Interviewer: How does a small helical binder grip a surface made mostly of loops, where aromatic and aliphatic side chains lie among charges and exposed backbone? That is the problem at this site on a nucleotidyltransferase domain-containing protein from Lachnospiraceae.

The target sequence: MLTTVDSFVSHNEDNLWDFEVVSDVKYENVNRVHPLKQRDVALLIQDVKNDPHITGIIVFGSAVRFDCHSMSDLDVLIVRDDQQIRIDASLSNIQSELDLIFHSKLGERLKKEIQRTGVVVFRR

The starting minibinder: PSLKEKARIKAERLLEGLPPESAGMIRLYLEANLAGAGDDEKFIKMFVRDVEELAEMARRAQQ

This is the structural model for those sequences.
Amino acid sequence: MLTTVDSFVSHNEDNLWDFEVVSDVKYENVNRVHPLKQRDVALLIQDVKNDPHITGIIVFGSAVRFDCHSMSDLDVLIVRDDQQIRIDASLSNIQSELDLIFHSKLGERLKKEIQRTGVVVFRR
Amino acid sequence: PSLKEKARIKAERLLEGLPPESAGMIRLYLEANLAGAGDDEKFIKMFVRDVEELAEMARRAQQ
């Protein structure tokens, strides 16, 4: 059976940014995240990976498009296997304004847009 | 020259010496942001600083 995260691994190659700039930080699809946001995504993964109920992280919005800039928000879909809608980590090291959406609260229109354009950066 | 053209001129100097593929992608970044900016000088200057950061990242990746 496919996991919830697997439903977001569809064809989103049209928005591929393949310029990798962070040599010390590796995560799934790092080269599809805009270089200006790659480090903040790595920090997010580090802050939450010890929560066993977080099963996926998907980046979407401008951070996976060419028109991202340093003041752009970092839009992130969090997939949990429980009903919690929070992250216990402080996230204080992340410089971007972080906009978290939880899969359990995701409406169908936004879900389809993220399935089309989102980038999976972490899964269990 | 216009604010956008001044930004392009500065960006080209910042991109000197980079592999053509890297320079090309950073130009795409700049043009995408300039297209949405109108004449907002604060954003246009920020995009040039972002180009500088991207160019520095690309140079480190070469080393």
């Amino acid at each position: 059976m496919l996991t919830t995260v697997d439903s977001f691994v569809s064809h989103n190659e049209d928005n591929l940014w393949d310029f990798e700039v962070v040599s010390d930080v590796k995560y799934e699809n790092v080269n599809r995240v805009h270089p200006l946001k790659q480090r903040d995504v790595a920090l997010l993964i580090q802050d939450v990976k010890n929560d066993p109920h977080i099963t996926g992280i998907i980046v979407f919005g401008s951070a996976v498009r060419f028109d991202c800039h340093s003041m752009s928000d970092l839009d992130v879909l969090i997939v949990r296997d429980d009903q919690q809608i929070r992250i216990d980590a402080s996230l204080s090291n992340i410089q971007s304004e972080l906009d978290l959406i939880f899969h359990s609260k995701l409406g169908e229109r936004l879900k389809k847009e993220i399935q089309r354009t989102g980038v999976v950066v972490f899964r269990r | 020259p216009s604010l956008k053209e001044k930004a392009r001129i500065k960006a080209e100097r910042l991109l000197e010496g980079l592999p053509p593929e890297s320079a090309g992608m950073i130009r795409l970044y700049l043009e995408a942001n300039l297209a949405g900016a109108g004449d907002d000088e604060k954003f246009i200057k920020m995009f040039v600083r972002d180009v500088e950061e991207l160019a520095e990242m690309a140079r480190r990746a070469q080393q």

Designer: It has to cover nonpolar surface while leaving polar groups a partner, whether water or protein. All the structures and changes in binding we discuss are computed, and none is measured.

Interviewer: The first variant changes the binder's Phe47 to Thr and Asp50 to Tyr, both in helix 3. How does it fare?

Designer: It ranks worse than the start. Originally, Phe47 rests against target His69, while Asp50 touches target Leu36 and hydrogen bonds to the side chain and backbone of target Ser70. The variant has no reliable pose, and neither edit can be blamed alone.

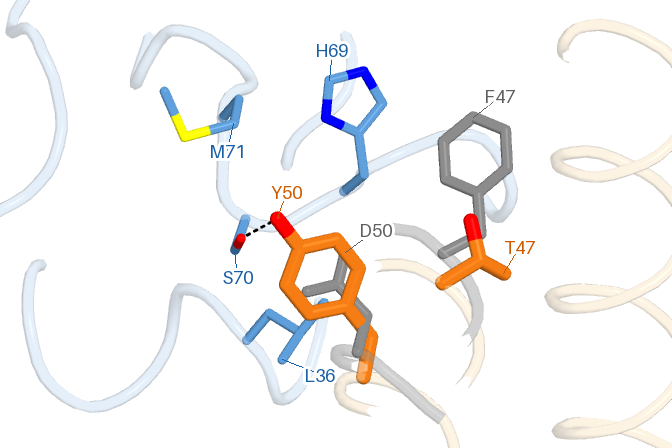
Asp50 to Tyr and Phe47 to Thr, with old side chains gray, new ones orange, and target Leu36, His69, Ser70 and Met71 blue. In every panel, a dashed line is a polar contact in that particular model; the discussion ignores those that don't recur across predictions.

Interviewer: What about Asp50 to Leu by itself?

Designer: That is predicted to impair binding. Leucine is close to aspartate in size, but its side chain cannot hydrogen bond to target Ser70. A bulky nonpolar group may suit this polar spot poorly, though the binder's placement is too uncertain to tell.

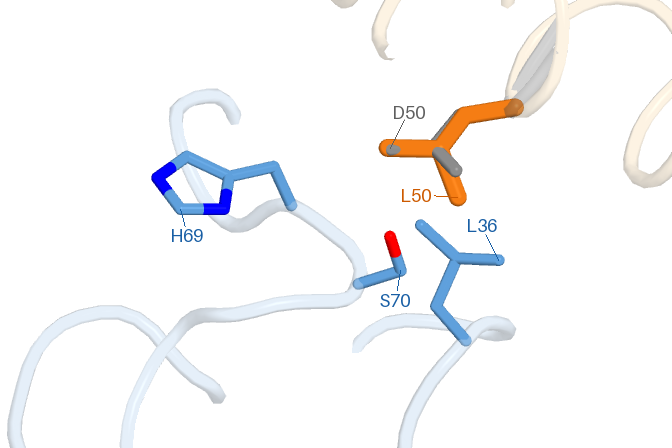
Asp50 to Leu, laid onto the earlier pose, with target Leu36, His69 and Ser70.

Interviewer: And Glu21 to Phe in helix 2, with Met57 to Gln in helix 3?

Designer: The pair ranks worse. In the start, Glu21 has no lasting contact with the target, whereas Met57 lies against target Val21 and Pro35. Neither replacement can be placed with confidence, so contacts do not explain the result.

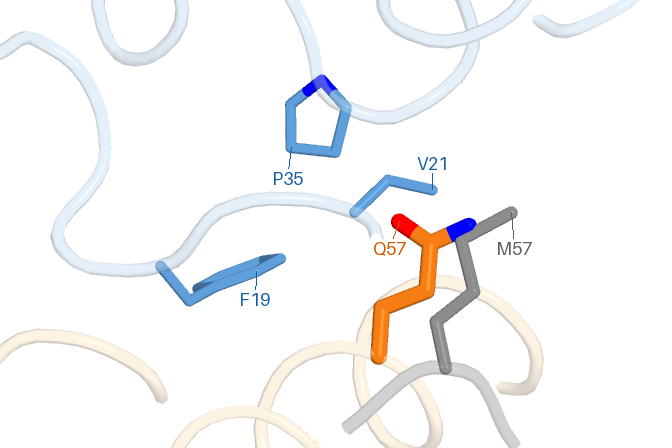
Met57 to Gln, with target Phe19, Val21 and Pro35.

Interviewer: Suppose the edits are Asp50 to Val and Met57 to Val.

Designer: This ranks worse too, with no dependable pose. Valine cannot reproduce aspartate's hydrogen bonds to target Ser70 and has less reach than methionine toward target Val21 and Pro35. It also favors helices less. Any of these could contribute.

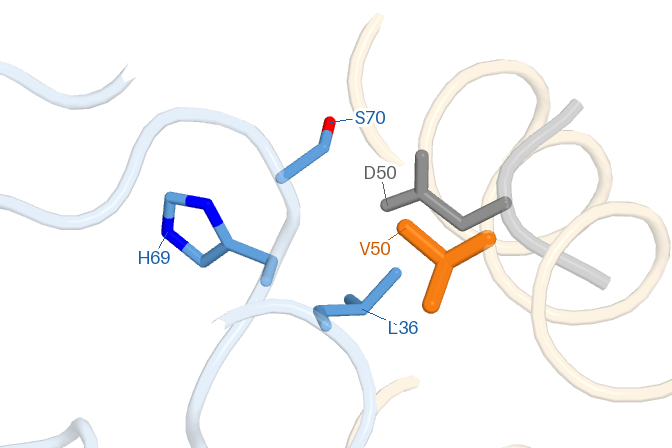
Asp50 to Val, with target Leu36, His69 and Ser70.

Interviewer: What does Asn33 to Arg do in helix 2?

Designer: The ranking hardly moves, so Asn33 stays. Asparagine touches target Asp67 and hydrogen bonds to the backbone of target Cys68. Arginine still touches Asp67 and bonds to that residue's backbone instead. Binder Tyr29 picks up the Cys68 bond but loses target Leu36, so the exchanges may balance.

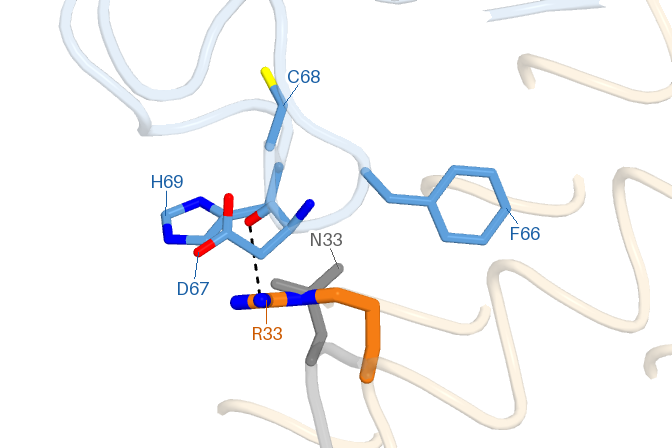
Asn33 to Arg, with target Phe66, Asp67, Cys68 and His69.

Interviewer: How does Asp50 to Ala compare?

Designer: It ranks about level with the start and is not kept. Alanine only grazes target Leu36 and Ser70, and the binder shifts. Its Glu53 now hydrogen bonds to Ser70, and its Tyr29 and Asn33 gain bonds to the target backbone, while packing on target Trp17 is lost. Those new bonds may compensate for the missing aspartate.

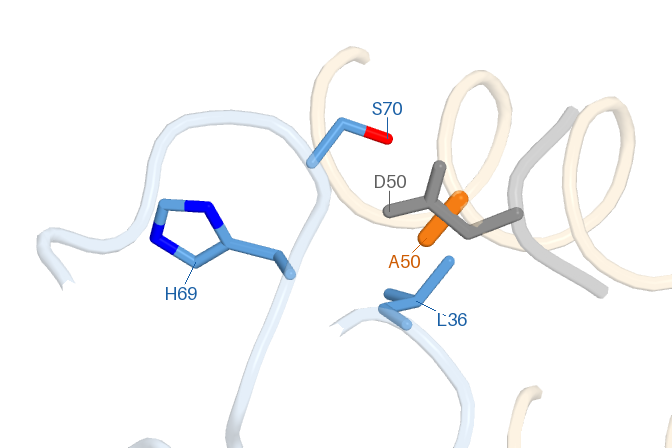
Asp50 to Ala, with target Leu36, His69 and Ser70.

Interviewer: Take Ala32 to Lys in helix 2, together with Asp50 to Trp.

Designer: Together they are predicted to impair binding. Ala32 sits against target Phe66 and Asp67, and Asp50 against target Leu36 and Ser70. Tryptophan may be too large there, but the edits are not separated and their new contacts are uncertain.

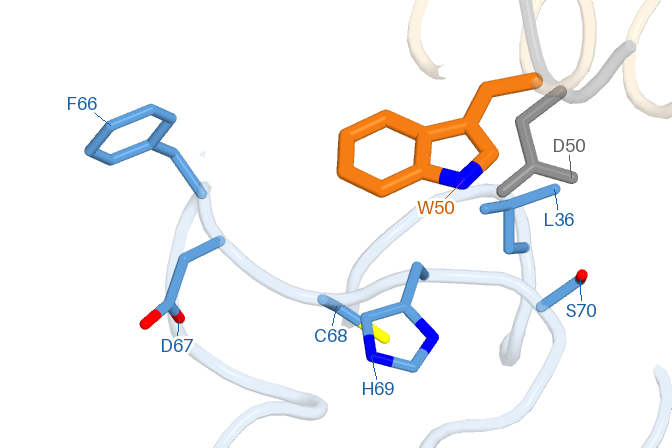
Asp50 to Trp, with target residues including Leu36, His69 and Ser70.

Interviewer: What happens with Leu54 to His, in helix 3?

Designer: It ranks worse. Leucine makes nonpolar contact with target Pro35 and Leu36. Histidine is flatter and more polar, so it plausibly fits that patch less well, although no trustworthy pose emerges.

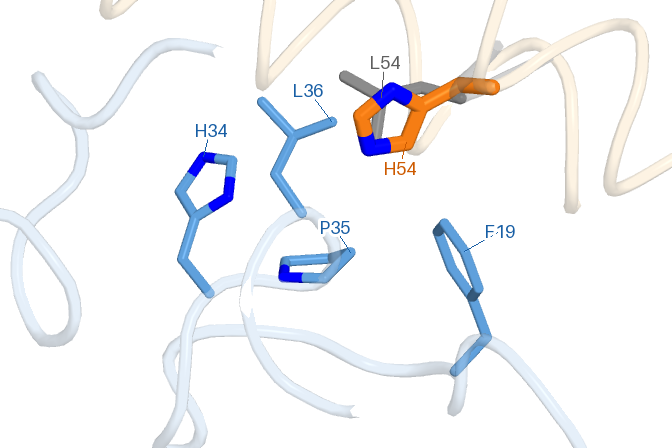
Leu54 to His, with target Phe19, His34, Pro35 and Leu36.

Interviewer: And Leu54 to Phe, with Phe43 to Pro in the same helix?

Designer: That also ranks worse, leaving the start as the running best. Phe43 only brushes target His69, but proline can disrupt a helix, and a ring at 54 might crowd target Pro35 and Leu36. With the pose unresolved, both remain guesses.

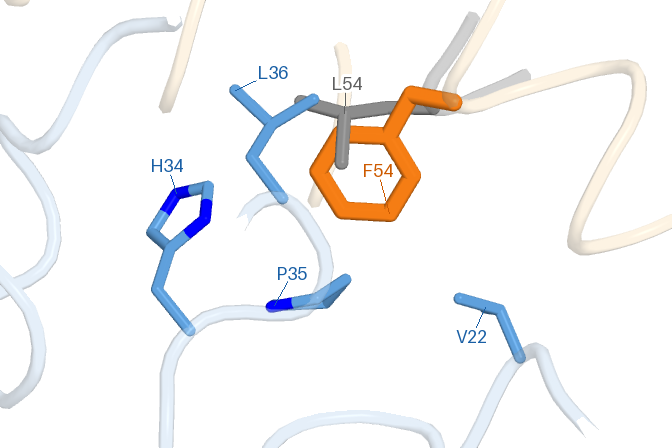
Leu54 to Phe, with target Val22, His34, Pro35 and Leu36.

Interviewer: Next are Met25 to Leu and Leu28 to Arg, both in helix 2.

Designer: This variant ranks better and becomes the running best. Leu25 keeps methionine's contacts with target Trp17 and Phe66 and adds target Phe19. Arg28 reaches Phe66, where Leu28 had no consistent partner, though binder Tyr29 loses Trp17. Arginine can lie along an aromatic ring, so fuller coverage of these rings may explain the gain. The credit belongs to the pair.

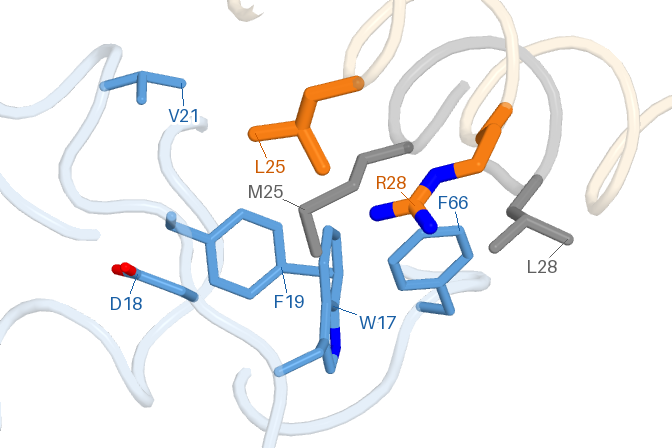
Met25 to Leu and Leu28 to Arg, with target Trp17, Asp18, Phe19, Val21 and Phe66.

Interviewer: On that background, what does Met57 to Glu do?

Designer: It is predicted to improve binding and is carried forward. Methionine here touches target Pro35, while glutamate lies against target Phe19 and Val21. Elsewhere, binder Ser22 gains hydrogen bonds to target Asp18, and binder Ile26 meets Phe19. No salt bridge appears, so the benefit may come from how the binder settles.

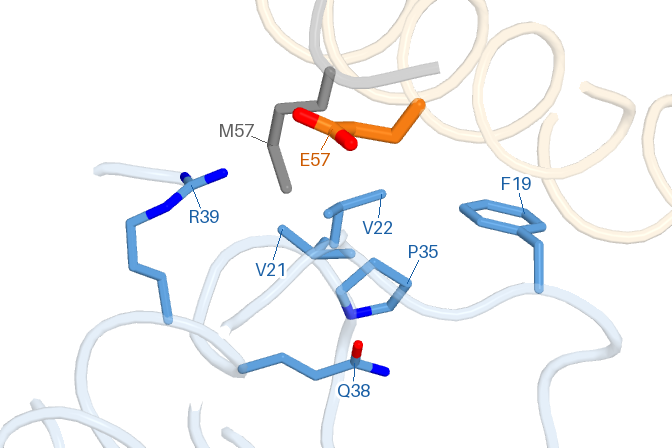
Met57 to Glu, with target residues including Phe19, Val21, Pro35 and Arg39.

Interviewer: What about Tyr29 to Ser, in helix 2?

Designer: It ranks far better and is the new running best. Tyrosine leans on target His34, Leu36 and His69. Serine instead touches target Trp17 and hydrogen bonds to His34 and the backbone of target Phe66. My inference is that a hydroxyl held close to the helix reaches polar partners that one on the end of a large ring cannot.

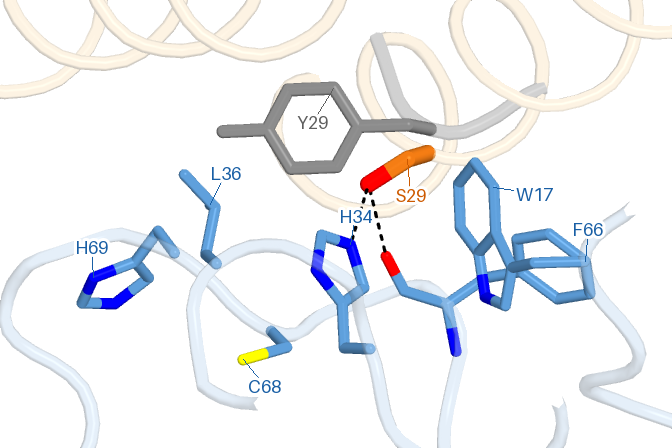
Tyr29 to Ser, with target residues including Trp17, His34 and Phe66.

Interviewer: Then comes Glu57 to Ala.

Designer: Predicted binding is essentially unchanged, and Glu57 stays. Glutamate touches target Val21 in the running best, while alanine touches target Phe19. This suggests the negative charge is dispensable here, and that the earlier gain may owe something to removing methionine.

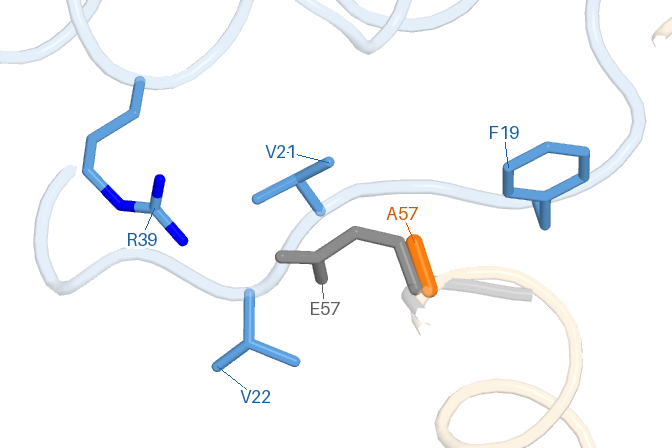
Glu57 to Ala, with target Phe19, Val21, Val22 and Arg39.

Interviewer: How does Ile26 to Leu fare, in helix 2?

Designer: It ranks far worse. Leucine keeps isoleucine's contact with target Phe19 and adds target Pro35. However, binder Ser22 trades its hydrogen bonds with target Asp18 for bonding to that residue's backbone, and binder Leu25 loses Asp18. Moving the side chain's branch point seems enough to disturb its neighbors.

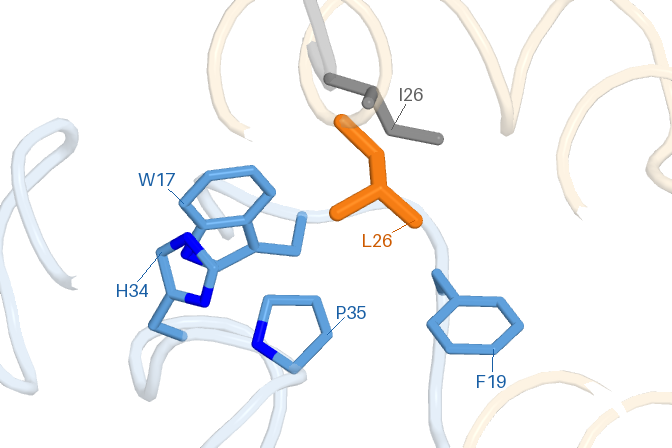
Ile26 to Leu, with target Trp17, Phe19, His34 and Pro35.

Interviewer: And Ser29 to Thr combined with Phe47 to Leu?

Designer: They rank about the same as the running best, and neither is kept. Threonine preserves serine's hydrogen bonds and also bonds to the backbone of target Cys68. Leu47 scarcely reaches target His69, which Phe47 lay against, but binder Phe43 now meets it. The edits may each be neutral or may offset each other.

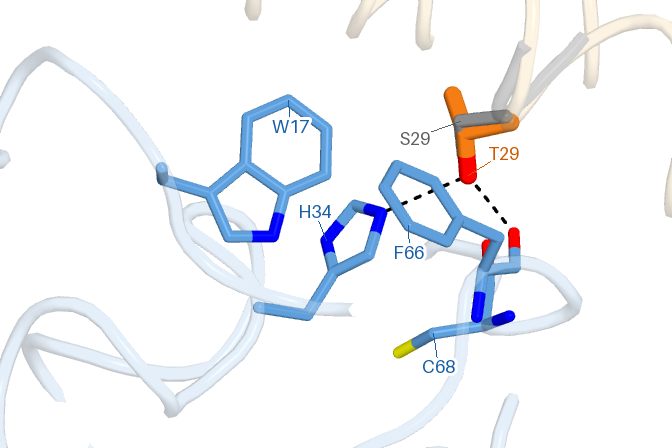
Ser29 to Thr, with target Trp17, His34, Phe66 and Cys68.

Interviewer: What is the result of Ile26 to Trp?

Designer: It is predicted to impair binding greatly. Tryptophan lies against target His34 and Pro35, giving up isoleucine's contact with target Phe19. Binder Ser22 loses its hydrogen bonds to target Asp18, and binder Leu25 loses touch with it. Both replacements at 26 disturb these contacts, which suggests isoleucine helps hold them in place.

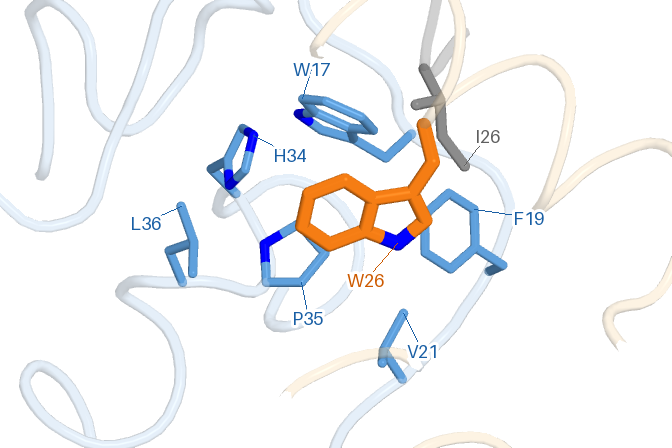
Ile26 to Trp, with target residues including Phe19, His34 and Pro35.

Interviewer: What about Ala32 to Arg?

Designer: It makes no appreciable difference to the ranking, so Ala32 remains. Both side chains contact target Phe66 and Asp67, and arginine shows no salt bridge to the aspartate. There appears to be room for a long side chain, but little reward.

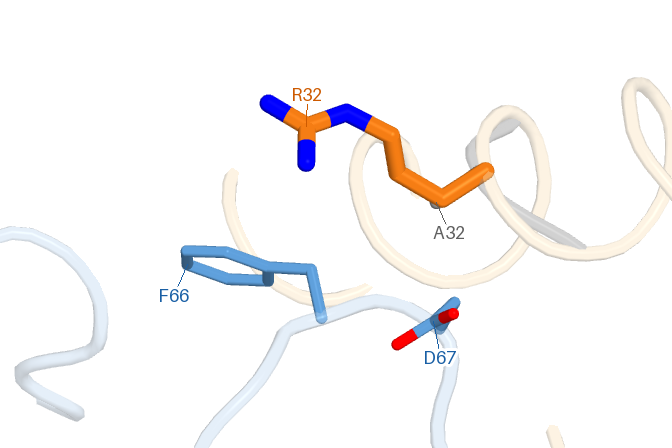
Ala32 to Arg, with target Phe66 and Asp67.

Interviewer: And Leu25 to Val with Arg28 to Glu?

Designer: That variant ranks far worse. Leu25 touches target Trp17, Asp18 and Phe66, and Arg28 also covers Phe66. Neither replacement keeps a stable contact, and the binder adopts a different pose. Valine may be too short, and glutamate may be unwelcome near the target's acidic loops, but their effects cannot be separated.

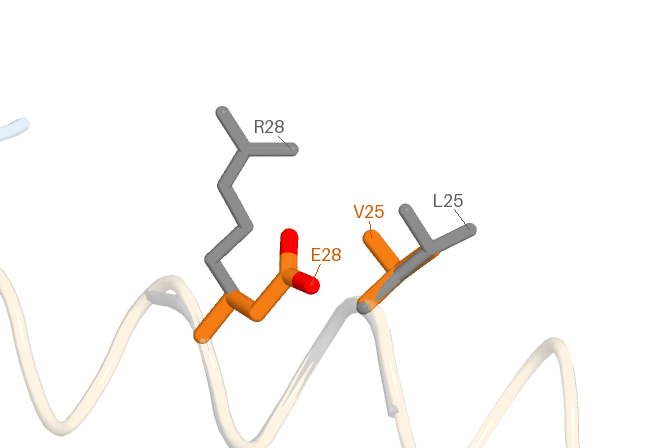
Leu25 to Val and Arg28 to Glu, with the old binder laid onto the new pose and no target residue close enough to draw.

Interviewer: Which design is best overall?

Designer: The one carrying Met25 to Leu, Leu28 to Arg, Tyr29 to Ser and Met57 to Glu. It ranks far better than the start, and its interface is predicted with confidence.

Its sequence: PSLKEKARIKAERLLEGLPPESAGLIRRSLEANLAGAGDDEKFIKMFVRDVEELAEEARRAQQ

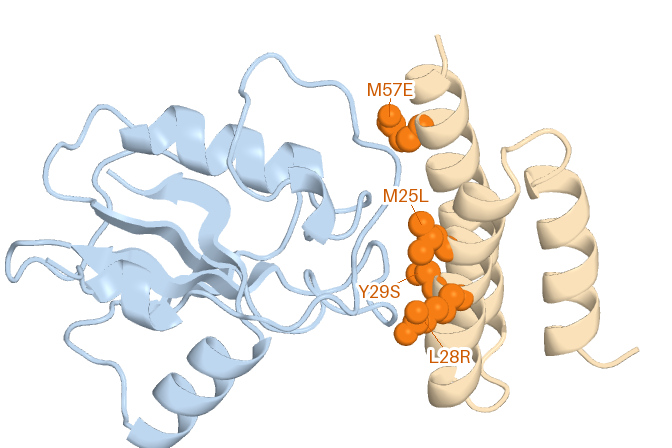
The whole final complex, with the target pale blue, the binder pale orange and side chains that differ from the start as orange spheres.

Interviewer: So what does this target want from a binder?

Designer: On helix 2, the predictions favor close packing on the target's aromatic rings alongside short polar side chains. Leu25 and Arg28, supported as a pair, cover target Trp17 and Phe66. Ile26 meets target Phe19, next to the hydrogen bonds from binder Ser22 to target Asp18. Position 29 favors a small hydroxyl side chain that reaches target His34 and the Phe66 backbone. At 33, asparagine or arginine can bond to the target backbone.

On helix 3, they favor Leu54 against target Pro35 and Leu36, and Asp50 at target Ser70, although alanine is tolerated with a shifted pose. Binder Met46 and Phe47 cover target His69. There is some freedom at 57, for glutamate or alanine, as at 32 for alanine or arginine.

The predictions argue against leucine or tryptophan at 26, tyrosine at 29, histidine at 54, and valine at 25 combined with glutamate at 28. They also disfavor hydrophobic side chains larger than alanine at 50, though among those only leucine is seen on its own.